User: The target is the ribonuclease P protein component from Helicobacter.

Target sequence: MDMLKTKAEFDFIYKKGFYRHSKEFVLYVYRDKILDSTSKLGLKLGLSVSKKVGNAVKRNLIKRRIKALFQEFEKTLSLIGCRIVFVAKEGVYLLSFQDLRKNILDCLSFVLHKLGGQKI

Starting minibinder: MNIDDDEFKEAMQMKRELVLELAESGKISPETTKKMLYYFNKMLNSPPDSDDYDFYQELFQELLEEVDD

Predicted starting complex, target first:
């Protein structure tokens, strides 16, 4: 799993990604087309956690929790060739870790079903 | 519903500009351009957590992926 770093990398996903809303966050999901065996196919994750969400301590805690969850999901789901932006909303830090995990997994399952259905 | 998020508004603007750029460059036909803008406007006029938004986003995304890249 690699982290997105540049504005251009985020803007690509905002522009071309599939949007999914939750009460506490938003996901944008882009899946690269797998054209050959030379493709670099790890999950690429971007985190958008504005100052409106909380102070620096709270923002760092959320970033760590989200990184840990997406590292788990990369192992347990087919996120090969995915580029994802997670956008935190106010109140995201009030969720328990298990509720956050469940809500993200529900959004991912929805989006992957929509994108996966296109291959069939 | 959080339809007023700044990131969402900017992302929607970028999607609109992408369609117009594809049309201007000739990468999509006038017919495809009309379809993509129609689906985009339906998304814009629907709550982001609604079934209508999900339906029109899927149609928009299918056309975007066919342009390809």
């Amino acid at each position: 799993m690699d982290m997105l770093k540049t504005k251009a990398e985020f803007d690509f996903i905002y522009k071309k990604g599939f949007y999914r809303h939750s009460k506490e966050f938003v996901l944008y999901v882009y899946r690269d087309k797998i054209l050959d065996s030379t493709s670099k196919l790890g999950l690429k994750l971007g985190l958008s956690v504005s100052k409106k969400v909380g102070n620096a301590v709270k923002r760092n805690l959320i970033k760590r929790r989200i990184k840990a969850l997406f590292q788990e999901f990369e192992k347990t789901l087919s996120l090969i060739g995915c580029r994802i932006v997670f956008v935190a909303k106010e109140g995201v830090y009030l969720l328990s870790f298990q509720d956050l995990r469940k809500n993200i997994l529900d959004c991912l399952s929805f989006v992957l079903h929509k994108l996966g259905g296109q291959k069939i | 519903m959080n339809i007023d998020d700044d990131e969402f508004k900017e992302a929607m603007q970028m999607k609109r500009e992408l369609v117009l750029e594809l049309a201007e460059s000739g990468k999509i036909s006038p017919e495809t351009t009309k379809k993509m803008l129609y689906y985009f406007n339906k998304m814009l006029n629907s709550p982001p957590d609604s079934d209508d938004y999900d339906f029109y986003q899927e149609l928009f995304q299918e056309l975007l992926e066919e342009v390809d890249d």

All structures and effects discussed here are model predictions, untested by experiment.

What does the binder mutation E58S do in the first trial?

Advisor: It is predicted to be very harmful. In the parent, meaning the best design so far, E58 on helix 3 forms a salt bridge with target K114. Serine has neither the charge nor the reach for that, which may explain why the variant has no reliable modelled pose.

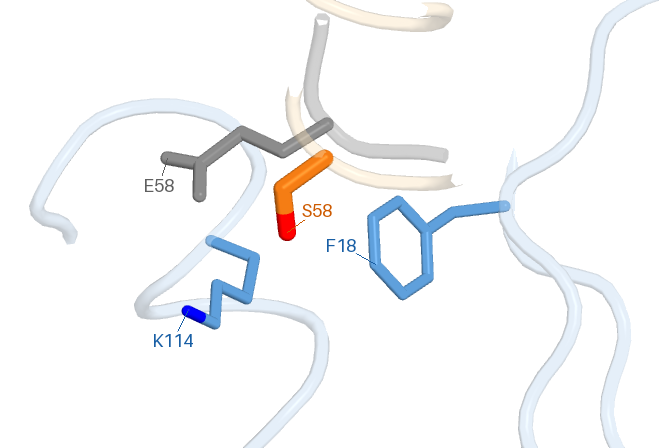
E58S near target F18 and K114, with the old side chain in gray, the new one in orange and target residues in blue. Here and below, any dashes link polar atoms that lie close in one sampled model; the description keeps to bonds found in a majority of the models.

User: What about F8M, on helix 1?

Advisor: The prediction is that it is harmful. Binder F8 rests against target Y19. The variant's placement is uncertain, but a flexible methionine plausibly fits this aromatic surface less well than a flat ring does.

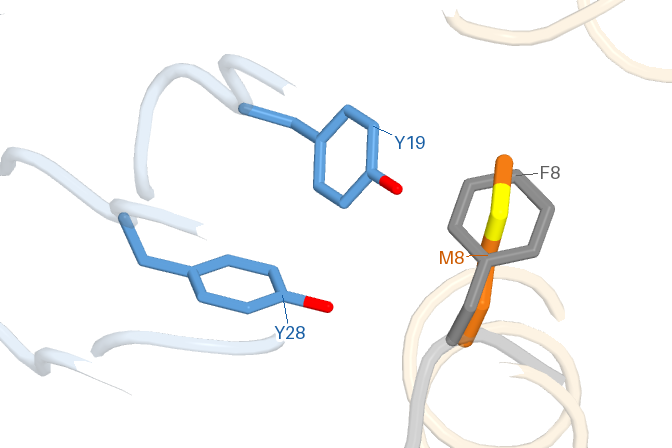
F8M with target Y19 and Y28.

User: And A11L/D54V together?

Advisor: That pair is predicted to be very harmful, leaving no dependable pose. Binder A11 sits against target Y14 and Y28, where leucine may be too large. Binder D54 pairs with target R20 and touches F110, and valine removes its charge. Either mutation could be responsible.

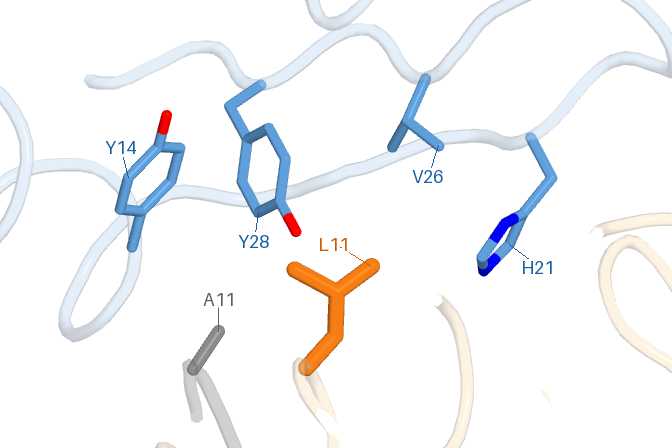
A11L with target Y14, H21, V26 and Y28.

User: How does L18D/Q61M fare?

Advisor: It comes out as very harmful in the predictions. Binder L18 lies against target K16, while binder Q61 hydrogen-bonds to that lysine's backbone and touches target F18. The mutations remove both a hydrophobic side chain and a polar amide, and their effects cannot be separated.

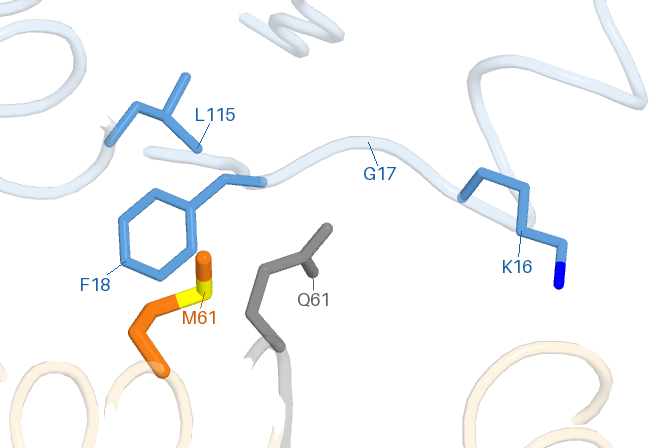
Q61M with target K16, G17, F18 and L115.

User: What happens with Q61H alone?

Advisor: It is predicted to be harmless but no improvement, so the parent stays. Histidine keeps the contact with target F18 and adds L115, giving up the backbone bond to K16. Binder D49 also loses touch with target H21. The backbone bond seems dispensable, at least when other packing replaces it.

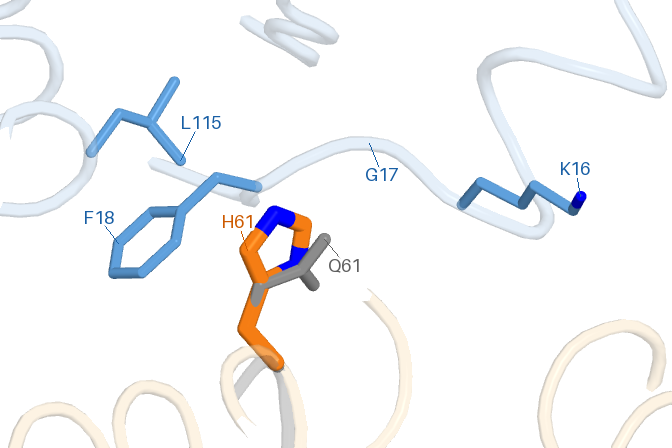
Q61H with target K16, G17, F18 and L115.

User: What does Q57R do?

Advisor: This mutation is expected to be very harmful. Binder Q57, on helix 3, lies against target F18 and Y19 and hydrogen-bonds to the Y19 backbone. No clear pose emerges with arginine, whose longer, charged side chain probably cannot reproduce that fit.

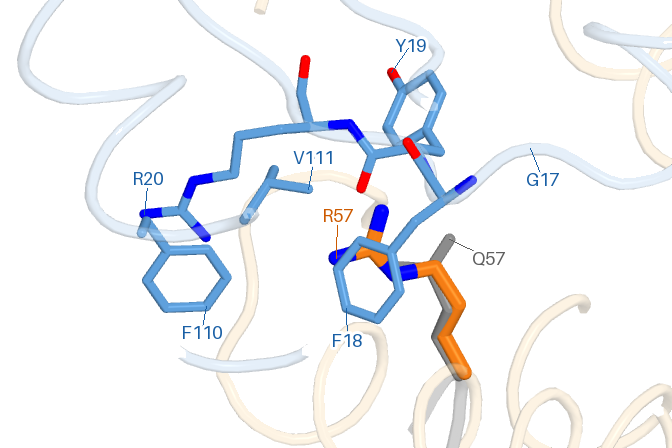
Q57R overlaid on the parent's pose, with target G17, F18, Y19, R20, F110 and V111.

User: How about A11F/E58D?

Advisor: Together they are predicted to be very harmful. Phenylalanine may crowd target Y14 and Y28, where alanine fits, and the shorter aspartate may struggle to reach target K114. Both explanations are inferences, as the variant cannot be placed reliably.

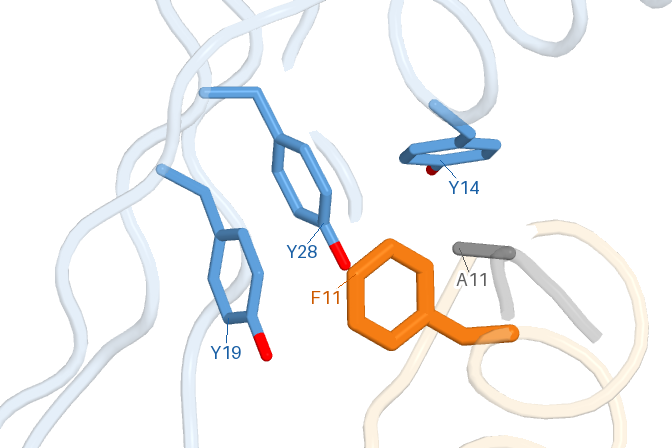
A11F with target Y14, Y19 and Y28.

User: And K15M in the binder?

Advisor: A very harmful effect is predicted. Binder K15, on helix 1, hydrogen-bonds to the backbone of target K15 and G17. Methionine is similar in length but cannot donate those bonds, which suggests that the amino group matters.

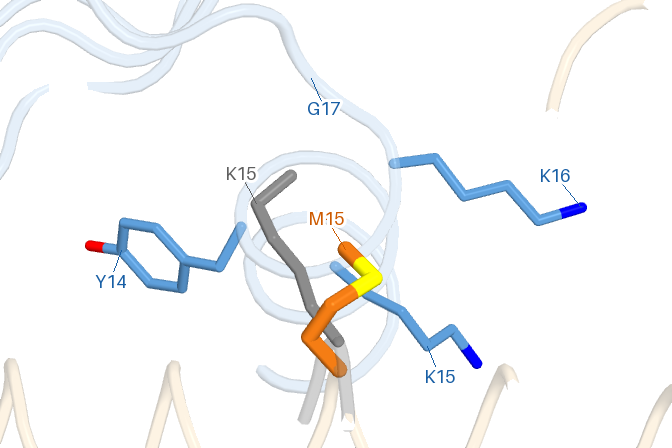
Binder K15M overlaid on the parent's pose, with target Y14, K15, K16 and G17.

User: What comes of Q57L?

Advisor: Leucine, too, is predicted to be very harmful. It could in principle pack against target F18 and Y19, but its side chain cannot bond to the Y19 backbone, and the model finds no convincing arrangement.

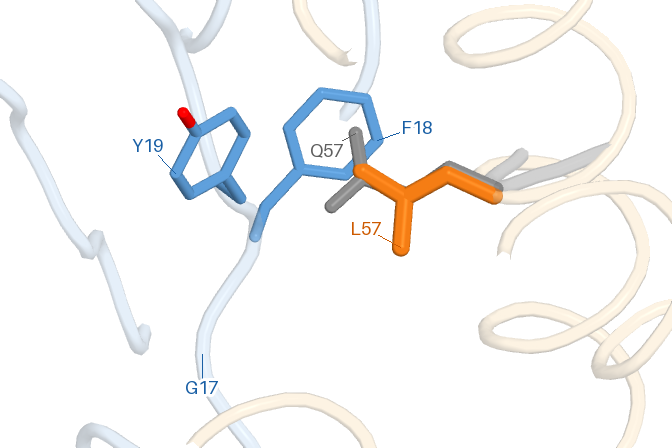
Q57L overlaid on the parent's pose, with target G17, F18 and Y19.

User: And L18E/Q57E?

Advisor: The predictions rate this pair very harmful, with no trustworthy pose. Glutamate keeps the shape of binder Q57 but lacks its hydrogen-bond donor, which the target Y19 backbone may need. Losing binder L18's hydrophobic contact with target K16 could also contribute.

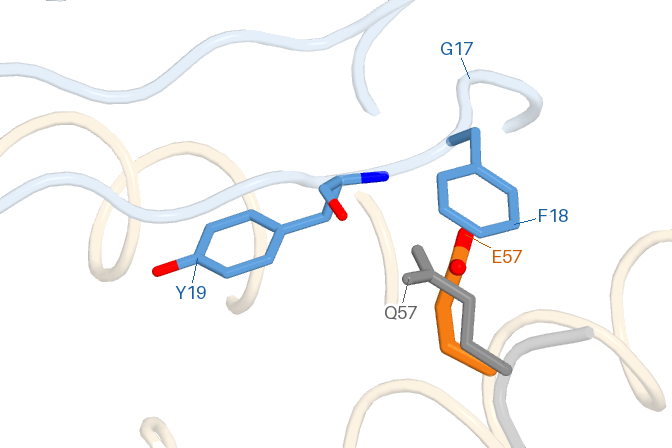
Q57E overlaid on the parent's pose, with target G17, F18 and Y19.

User: What is the effect of M14I?

Advisor: It is predicted to be harmful, so the starting design remains the parent. Binder M14 stretches across target D11, Y14 and K15. Shorter, branched isoleucine may cover that patch poorly, though its own contacts are uncertain.

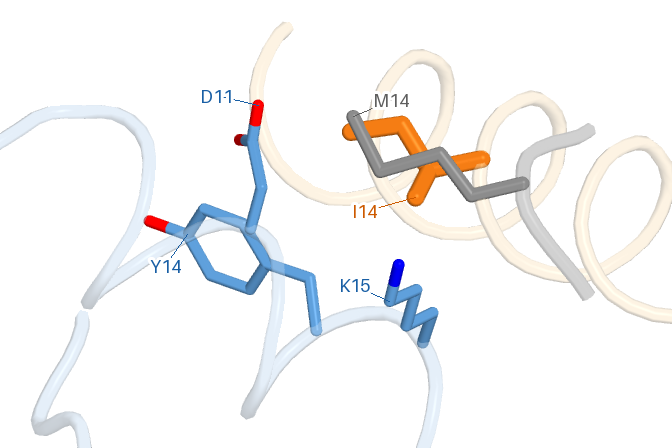
M14I with target D11, Y14 and K15.

User: How does E24A/Y53E fare?

Advisor: This pair is predicted to be very helpful and becomes the parent. Binder Y53, on helix 3, only packs against target Y19, whereas E53 keeps that contact and hydrogen-bonds to Y19 and H21. Elsewhere, binder E7 gains a hydrogen bond to target S50, binder F8 and M12 reach target V26 and Y19 respectively, and binder P48 leaves Y19.

Binder position 24 has no lasting target contact before or after. A carboxylate accepting bonds from tyrosine and histidine is therefore a plausible explanation, but neither mutation is tried alone.

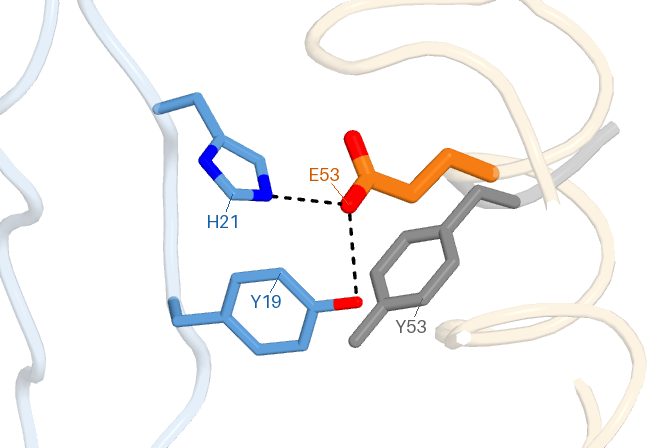
Y53E with target Y19 and H21.

User: What does F8W/L18R do to this parent?

Advisor: It is predicted to be harmless, with no real gain, and is not kept. Tryptophan retains target H21 and V26, loses Y19 and adds a backbone hydrogen bond with Y28. Arginine still touches target K15 but brings its positive charge near K16. Binder D54 switches its salt bridge from target R20 to K114, and binder M12 picks up target Y28. These gains and losses may cancel.

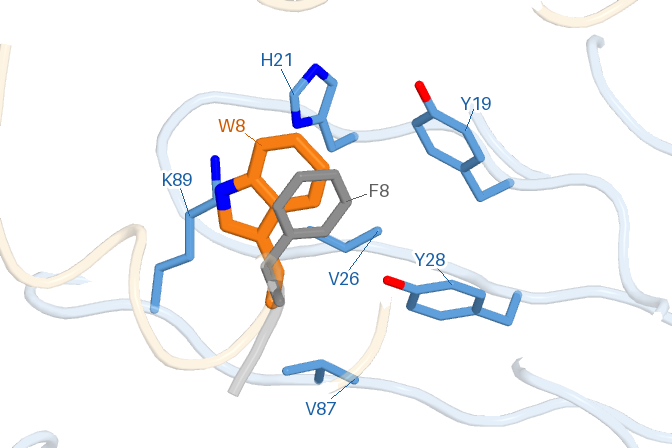
F8W with target Y19, H21, V26, Y28, V87 and K89.

User: What about D49N, in the loop before helix 3?

Advisor: The model predicts it to be helpful, and it is carried forward. Binder D49 forms a salt bridge with target R20, while asparagine lies against R20 and H21 and hydrogen-bonds to the H21 backbone. An amide can donate as well as accept, which may suit this strand better than a charge does.

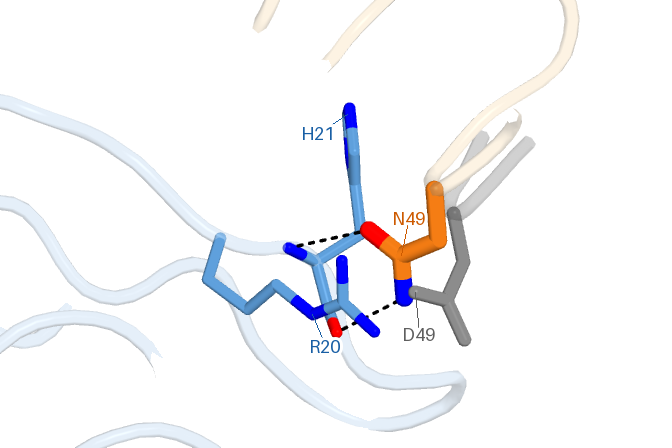
D49N with target R20 and H21.

User: And L18R on its own?

Advisor: It is predicted to be harmful and is dropped. Leucine's packing against target K15 and K16 gives way to a positive charge near K16, and binder K15 loses its bond to the target K15 backbone. Repulsion is a likely factor, which F8W or the different parent may mask in the earlier trial.

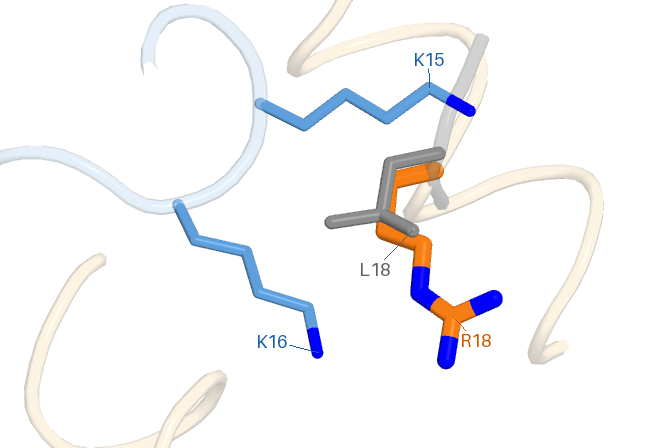
L18R with target K15 and K16.

User: What happens with F40V, on helix 2?

Advisor: This one is predicted to be helpful and joins the parent. Neither side chain makes sustained contact with the target, although binder E7 now touches target V87. The contacts do not clearly explain the gain.

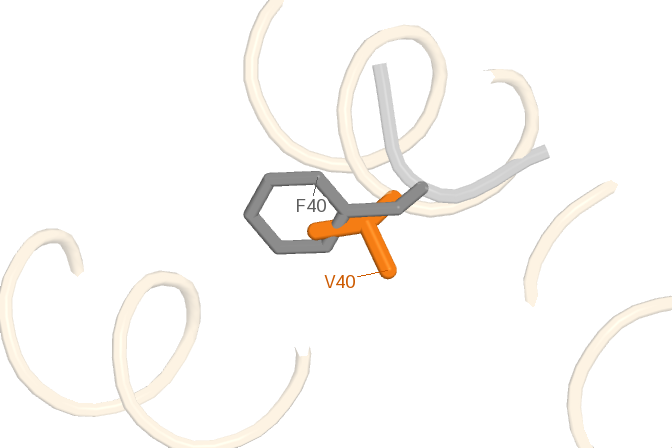
F40V, with no target residue close enough to draw.

User: How about F8W/K15E?

Advisor: The pair is expected to be very harmful, has no settled pose and is rejected. In the parent, F8 touches target Y19 and H21, and binder K15 bonds to the backbone of target Y14, K15 and G17. Glutamate cannot donate to backbone carbonyls. Given the K15M result, K15E is the likelier cause, though this trial does not isolate it.

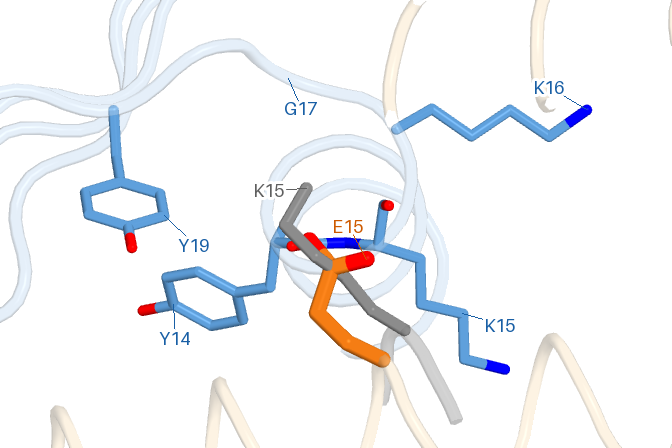
Binder K15E with target Y14, K15, K16, G17 and Y19.

User: Which design is best overall?

Advisor: The one carrying E24A/F40V/D49N/Y53E, which is predicted to be far better than the start and has a confidently modelled interface.

Its sequence: MNIDDDEFKEAMQMKRELVLELAASGKISPETTKKMLYYVNKMLNSPPNSDDEDFYQELFQELLEEVDD

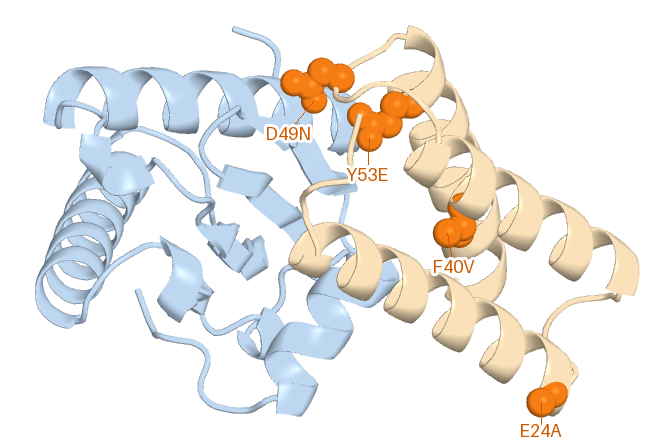
The final complex, with the target in pale blue, the binder in pale orange and the side chains that differ from the start as orange spheres.

User: What does this target want from a binder?

Advisor: The predictions favor hydrogen bonds along the target's Y14 to H21 stretch. Binder K15, N49 and Q57 engage its backbone, and E53 bonds to target Y19 and H21. Beside these, they favor nonpolar packing from binder helix 1: an aromatic ring at 8, probably a small residue at 11, methionine at 14 and leucine at 18. Acidic side chains complement the basic surroundings, notably binder E58 with target K114 and binder D54 with target R20. Binder position 61 accepts glutamine or histidine.

The predictions argue against replacing binder K15 or Q57, shortening E58, or putting isoleucine at 14. Bulk at 11 and charge at 18 also look best avoided, although much of that evidence comes from paired mutations.